Engineer: The target is a DUF6970 domain-containing protein from Bacteroidota.

Target sequence: MKKVIVLIIFYTLLFSGCEKNNYDAPGCIKDKIREFTKTVICDSGASVSLYILNGKNVYVFSDGSCGADLGAAVYSEDCYSLGFLGGITGNTIIQGVKFYDKADFVKRIWKN

Starting nanobody: QVQLVESGGGLVQAGGSLRLSCAASGRTPKIYTMGWFRQAPGKEREFVAAIISIFNFEYYADSVKGRFTISRDNAKNTVYLQMNSLKPEDTAVYYCAAAFKRKKNKAKYAELYWGQGTQVTVSS

Predicted complex (target, then binder):
């Protein structure tokens, strides 16, 4: 038990030195996250998440749920727009498939 | 309290162009999305185009892609729809719509406001 506690503390200390704006994402996606976090509409519930769709990483920028007709922008790891989901558009399709039915959630990169 | 005023509708020949404008006035809430819908006689109101607060993302219905361009002047709270290569099928009343963030009771409905509409008629 003591060795496990020491390892946990050591892990925590290793992560404390990371830049809070240094996201686990490709460089161009990092730039988009920095822009997004300065312009989010909702005070909480907004997020940037990594999904896999058709074997490829895609990044979902969601405004959260503080209003109607909020949705999510979807980008490839190369920062090409793949489309927009929900909100005023009502769209559910990215690259020919229902996104939330076919894409696999991997992790949340940022949230407020 | 927020008022949306459309302008720029009218009669135009097929292949022609029109530019619609929609200005938001009244209290100046945080407007995070503005867009256009249209309704032809006997049909449901349908989405046309929007410019969305996330990266100022422009989204178009498939039926208008490549022909219509949406743009926004944030200083004026005004959205524009440039309609090129117009077809008789584009004949409709065009409605401006805007979405605003609620400040209190955010579990309640967010408000989507509508203009009165402007007629666009495309003759063959």
């Amino acid at each position: 038990m003591k060795k496990v506690i020491v390892l946990i503390i050591f892990y925590t200390l290793l992560f404390s030195g990371c830049e809070k704006n240094n996201y686990d994402a490709p460089g161009c996606i990092k730039d988009k996250i920095r822009e997004f976090t300065k312009t989010v509409i909702c005070d909480s519930g907004a997020s940037v998440s990594l999904y896999i769709l058709n074997g490829k990483n895609v990044y979902v920028f969601s405004d959260g749920s503080c209003g109607a007709d909020l949705g999510a922008a979807v980008y490839s790891e190369d920062c090409y727009s793949l489309g927009f989901l929900g909100g005023i558009t009502g769209n559910t399709i990215i690259q020919g498939v229902k996104f939330y039915d076919k894409a696999d959630f991997v992790k949340r990169i940022w949230k407020n | 309290q927020v008022q949306l005023v459309e302008s720029g509708g009218g009669l135009v020949q097929a292949g022609g162009s029109l530019r619609l404008s929609c200005a938001a006035s009244g209290r100046t809430p945080k407007i995070y999305t503005m867009g256009w819908f249209r309704q032809a006689p006997g049909k449901e109101r349908e989405f046309v185009a929007a410019i969305i607060s996330i990266f100022n993302f422009e989204y178009y219905a498939d039926s208008v892609k490549g022909r219509f361009t949406i743009s926004r002047d944030n200083a004026k709270n005004t959205v524009y729809l440039q309609m090129n290569s117009l077809k008789p099928e584009d004949t409709a009343v065009y409605y401006c719509a805007a979405a605003f963030k609620r400040k209190k009771n955010k579990a309640k409905y967010a408000e989507l406001y509508w203009g009165q509409g402007t007629q666009v008629t495309v003759s063959s």

Analyst: Every structure and binding effect discussed here is computed, not measured.

Engineer: Numbering each chain sequentially, is the binder's CDR2 edit I54Y expected to keep, gain or lose binding?

Analyst: Likely to lose a great deal. Ile54 sits against the target's Phe36, Phe61, Asp63 and Phe84. Tyrosine keeps Asp63 but trades those phenylalanines for Thr39 and Ile41, suggesting that it fits the aromatic patch poorly. The salt bridge from binder Lys101 to target Asp43 also disappears.

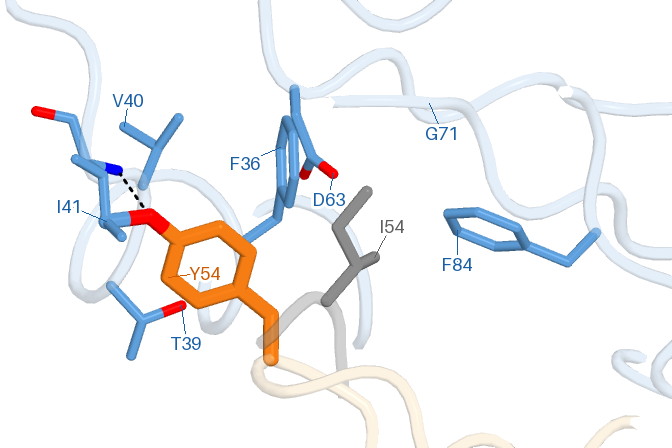
I54Y, with the old side chain gray, the new one orange, and target residues including Phe36, Thr39 and Asp63 blue. These views use one predicted model apiece and draw its polar contacts as dashes; the text follows the consensus of the predictions, so the two can differ.

Engineer: Would A50K and F57P in CDR2, with L112F in CDR3, tighten or loosen the grip?

Analyst: Loosen it sharply, the predictions say. Binder Ala50 and Leu112 originally touch target Ile88, while Phe57 covers target Ala73, Ser81, Gly83 and Phe84. No reliable pose emerges for this candidate. A charge beside Ile88 or a proline in the loop could be disruptive, but no single edit can be blamed.

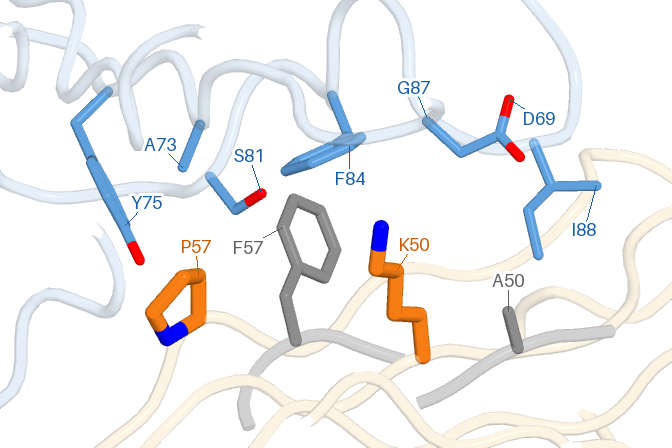
F57P and A50K, with target Tyr75, Phe84 and Ile88.

Engineer: Can Y32T, in CDR1, be regarded as beneficial for engaging the target?

Analyst: No, it is predicted to be strongly detrimental. Threonine touches target Ile41 just as tyrosine does, so the local contacts don't explain the drop. Elsewhere, binder Phe47 and Ile52 lose target Ile88, and binder Ser53 loses its hydrogen bond to target Asp63.

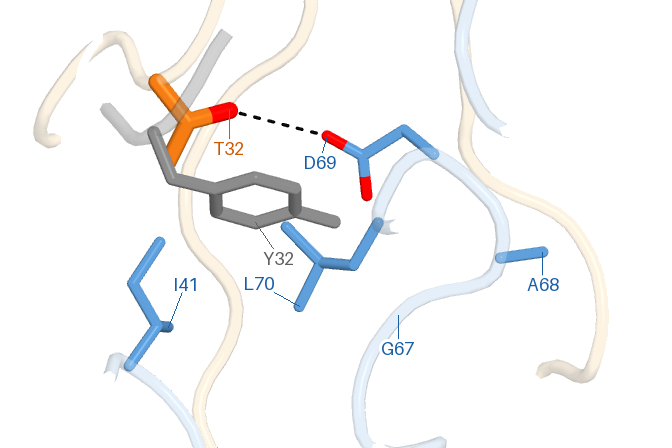
Y32T, with target Ile41 and Leu70.

Engineer: Is T33M, next door, tolerated without loss of affinity?

Analyst: No, predicted affinity falls. Methionine keeps threonine's contact with target Ile88 and also reaches Phe84, but the binder shifts, separating its Ile52 from Ile88 and its Ile54 from target Phe61. The longer side chain may crowd its neighbors.

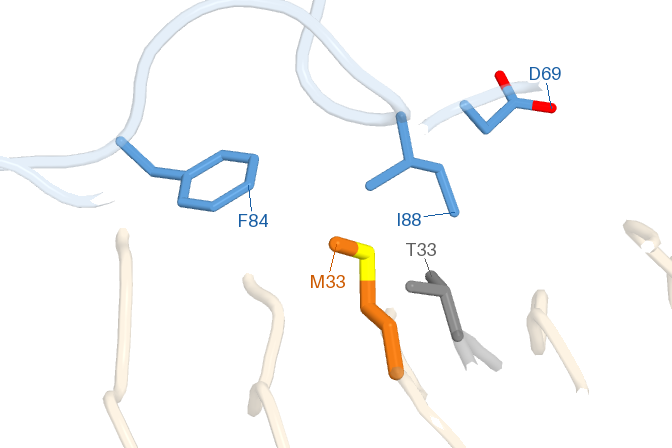
T33M, with target Phe84 and Ile88.

Engineer: Should I prioritize a binder combining F55I and Y59G in CDR2 with L112Q?

Analyst: No, computed binding falls steeply. In the running best, Phe55 lies against target Lys32, Glu35, Phe36, Phe61 and Tyr75. Binder Tyr59 meets target Phe84, Thr89 and Asn91, and Leu112 meets Ile88. The edits together remove much nonpolar surface, and the model cannot place this candidate with confidence.

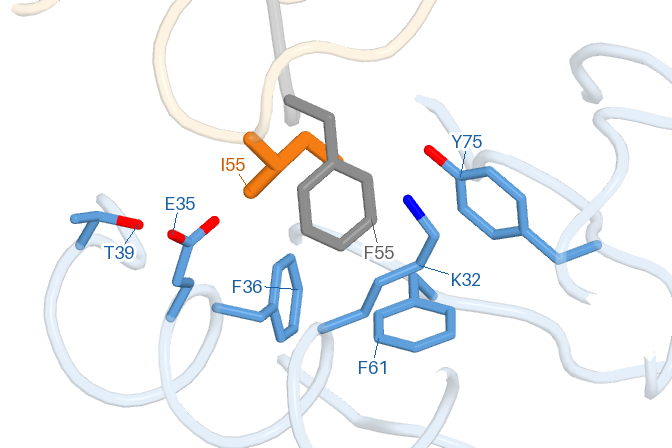
F55I, with target Lys32, Glu35, Phe36, Phe61 and Tyr75.

Engineer: Is F55I alone expected to keep, gain or lose binding?

Analyst: Likely to lose heavily. The pose moves, and isoleucine touches only target Ala73, giving up all of the phenylalanine's partners. Being hydrophobic is apparently not enough here; the ring's reach and flat face probably matter.

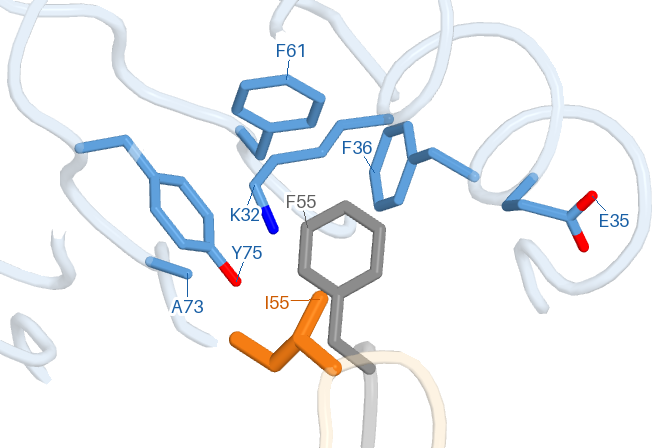
F55I, with target Phe36, Phe61, Ala73 and Tyr75.

Engineer: Would F55S tighten or loosen the grip?

Analyst: Loosen it greatly, by prediction, with no dependable pose to inspect. A small polar serine presumably cannot replace a ring nestled among the target's Phe36, Phe61 and Tyr75, which agrees with the isoleucine result.

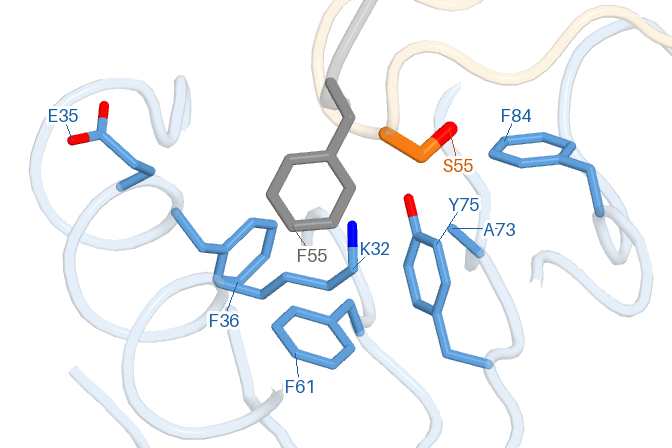
F55S, with target Phe36, Phe61 and Tyr75.

Engineer: Can S53W, also in CDR2, be regarded as beneficial?

Analyst: No, it is modelled as very detrimental. Ser53 touches target Ile41 and hydrogen bonds to Asp63, whereas tryptophan finds no lasting partner. The binder shifts, and its Ile54 leaves target Phe61 and Asp63. The large double ring may be hard to accommodate in this loop.

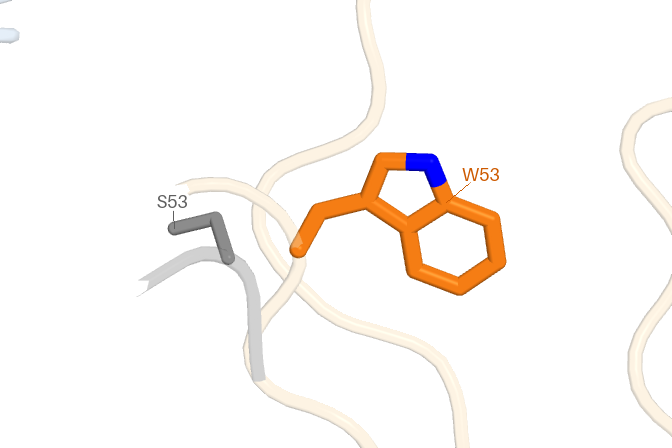
S53W, with the old binder laid onto the new pose and no target residue close enough to draw.

Engineer: Is I54F tolerated without loss of affinity?

Analyst: No, computed affinity drops, though less than with tyrosine. In a shifted pose, phenylalanine keeps target Phe36 and picks up Glu35 and Thr39, but leaves Phe61, Asp63 and Phe84. Both rings fare worse than isoleucine, so a compact aliphatic side chain seems to suit this position.

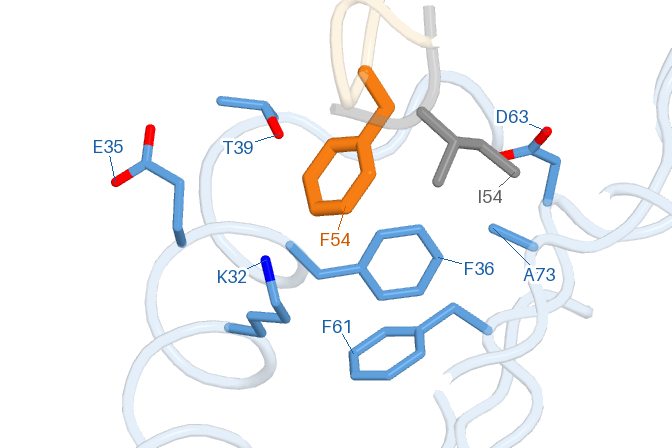
I54F, with target Glu35, Phe36, Thr39 and Phe61.

Engineer: Should I prioritize I52V and F57D in CDR2, together with A99I in CDR3?

Analyst: Yes, predicted binding rises greatly, and this candidate becomes the running best. Val52 keeps target Phe84 but releases Ile88. Asp57 exchanges the phenylalanine's broad packing for a hydrogen bond and contact with target Tyr75. Ile99 rests on target Leu70, where alanine only grazed Ala68 and Asp69. The pose also shifts, bringing binder Tyr32 into a hydrogen bond with target Asp63. The new polar and nonpolar pairings both look sensible, but the gain belongs to the edits as a set.

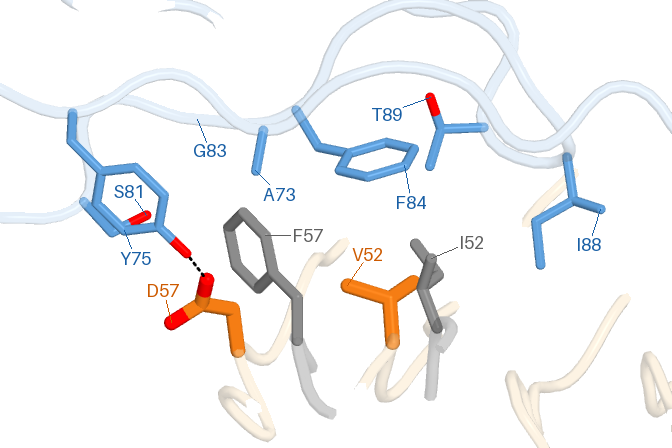
F57D and I52V, with target Tyr75, Phe84 and Ile88.

Engineer: On that design, is D57N expected to keep, gain or lose binding?

Analyst: Likely to keep it. Asparagine packs less against target Tyr75 but preserves the hydrogen bond, so the negative charge seems dispensable. The running best retains Asp57.

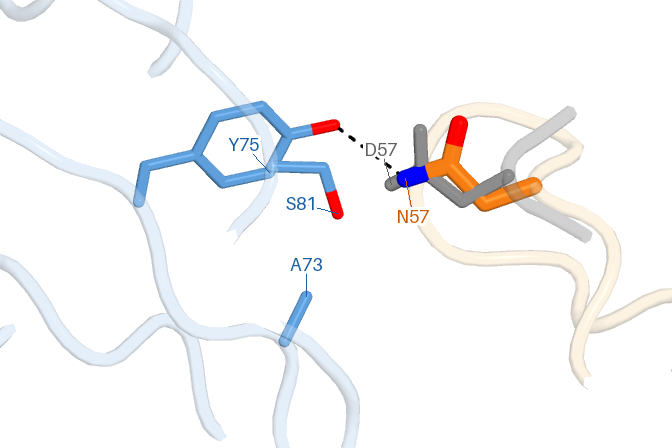
D57N, with target Ala73, Tyr75 and Ser81.

Engineer: Would L112K tighten or loosen the grip?

Analyst: Neither, likely. Leu112 now only brushes target Ala68 and Ile88. Lysine forms a salt bridge with target Asp69, but binder Ile99 loses target Leu70. These changes may cancel, or the bridge may be worth little in competition with water. Leucine stays.

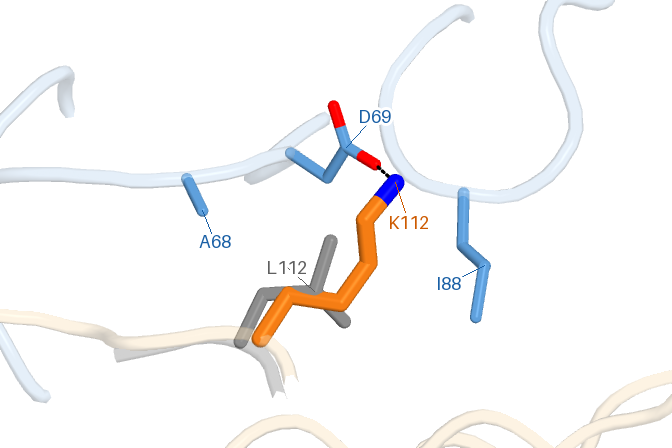
L112K, with target Ala68, Asp69 and Ile88.

Engineer: Can Y32I be regarded as beneficial?

Analyst: Yes, it is predicted to help, and it joins the running best. Isoleucine keeps target Ile41 while giving up the tyrosine's contact with Leu70 and hydrogen bond to Asp63. Binder Ser53 regains its bond to Asp63, and binder Ile54 returns to target Phe36 and Phe61. Isoleucine may let CDR2 settle while offering Ile41 more nonpolar surface than threonine does, although the threonine edit belongs to a different background.

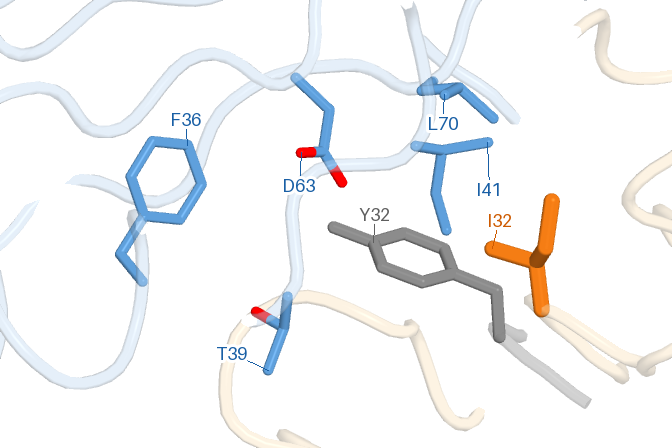
Y32I, with target Ile41, Asp63 and Leu70.

Engineer: Is A107K, in CDR3, tolerated without loss of affinity?

Analyst: Yes, with predicted affinity about unchanged. Alanine and lysine both merely skim target Asp43, and no salt bridge appears despite the opposite charges. The edit is not carried forward.

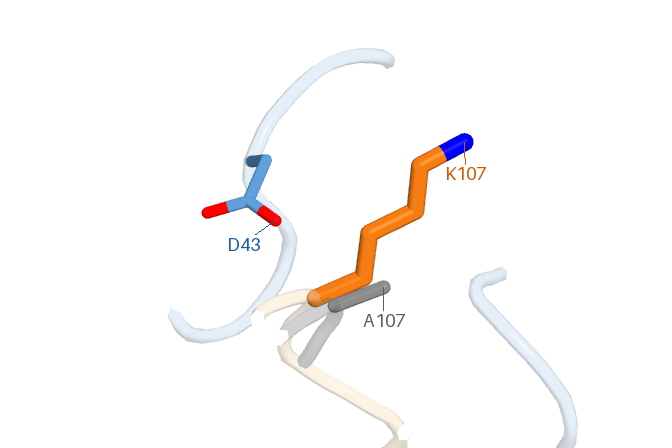
A107K, with target Asp43.

Engineer: Should I prioritize L112M?

Analyst: No particular reason, as computed binding hardly moves. Methionine reaches target Ile88, whereas leucine only grazes Ala68. As with lysine, an added contact brings no clear gain, suggesting a peripheral position. The running best keeps leucine.

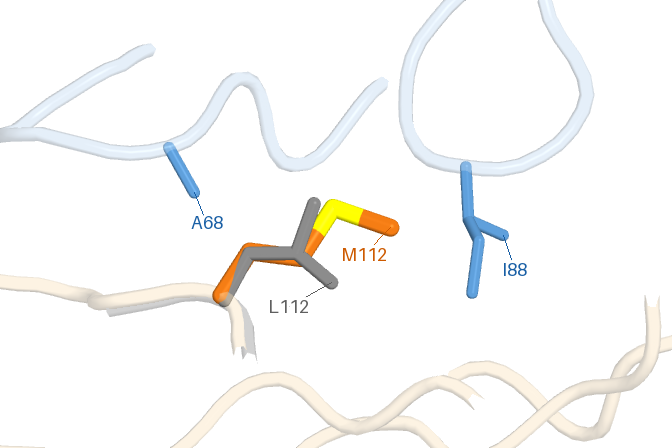
L112M, with target Ala68 and Ile88.

Engineer: Is S53Y expected to keep, gain or lose binding?

Analyst: Likely to gain, and it becomes the running best. Tyrosine gives up the serine's hydrogen bond to target Asp63 and makes no stable target contact itself. Binder Lys101 gains a hydrogen bond to the backbone of target Val40, while binder Ile54 picks up target Glu35 and loses Phe61, Asp63 and Ala72. The benefit may be indirect, through loop shape. The contacts don't explain why tyrosine helps here while tryptophan hurts the starting design.

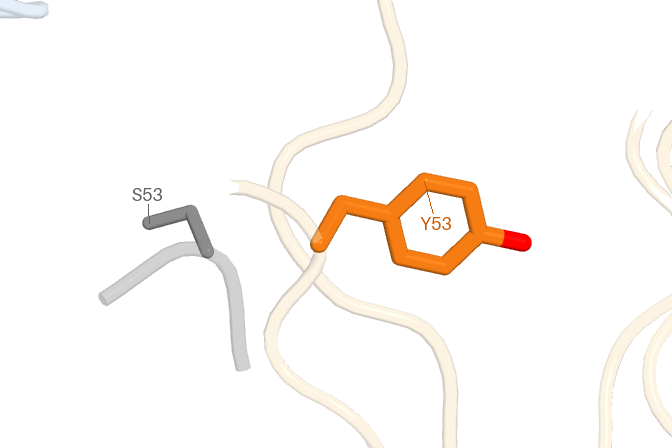
S53Y, with the old binder laid onto the new pose and no target residue near enough to draw.

Engineer: Which design comes out best overall?

Analyst: The one carrying Y32I, I52V, S53Y, F57D and A99I. It is predicted to bind far better than the start, with a confidently modelled interface.

Final sequence: QVQLVESGGGLVQAGGSLRLSCAASGRTPKIITMGWFRQAPGKEREFVAAIVYIFNDEYYADSVKGRFTISRDNAKNTVYLQMNSLKPEDTAVYYCAAIFKRKKNKAKYAELYWGQGTQVTVSS

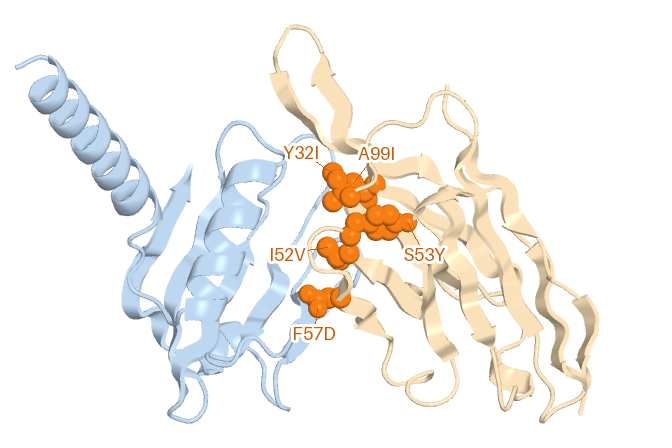
The whole final complex, with the target pale blue, the binder pale orange, and side chains that differ from the start as orange spheres.

Engineer: What does this target want from a binder?

Analyst: The predictions favor a compact aliphatic residue at binder position 54 and an aromatic ring at 55, against the target helix bearing Lys32, Glu35 and Phe36. They favor isoleucine at 32 against target Ile41, and a hydrogen-bonding partner at 57 for target Tyr75, either aspartate or asparagine. Tyrosine is preferred to serine at 53, without direct contact.

Largely nonpolar packing supports these positions: binder Thr33, Phe37 and Phe47 meet target Ile88, Val52 and Tyr59 meet Phe84, and Ile99 meets Leu70. CDR3 adds hydrogen bonds, from binder Lys101 to the target's Val40 backbone, from the Lys108 backbone to target Asp43, and from the Ala110 backbone to the backbones of target Cys66 and Ala68. Most of these supporting contacts are not tested individually.

Judging from the starting design, the predictions argue against rings at binder position 54, loss of the ring at 55, threonine at 32, methionine at 33 and tryptophan at 53. Extra positive charge at 107 or 112 brings no expected gain. They favor side chains that let the loops sit well together over those that simply add a contact.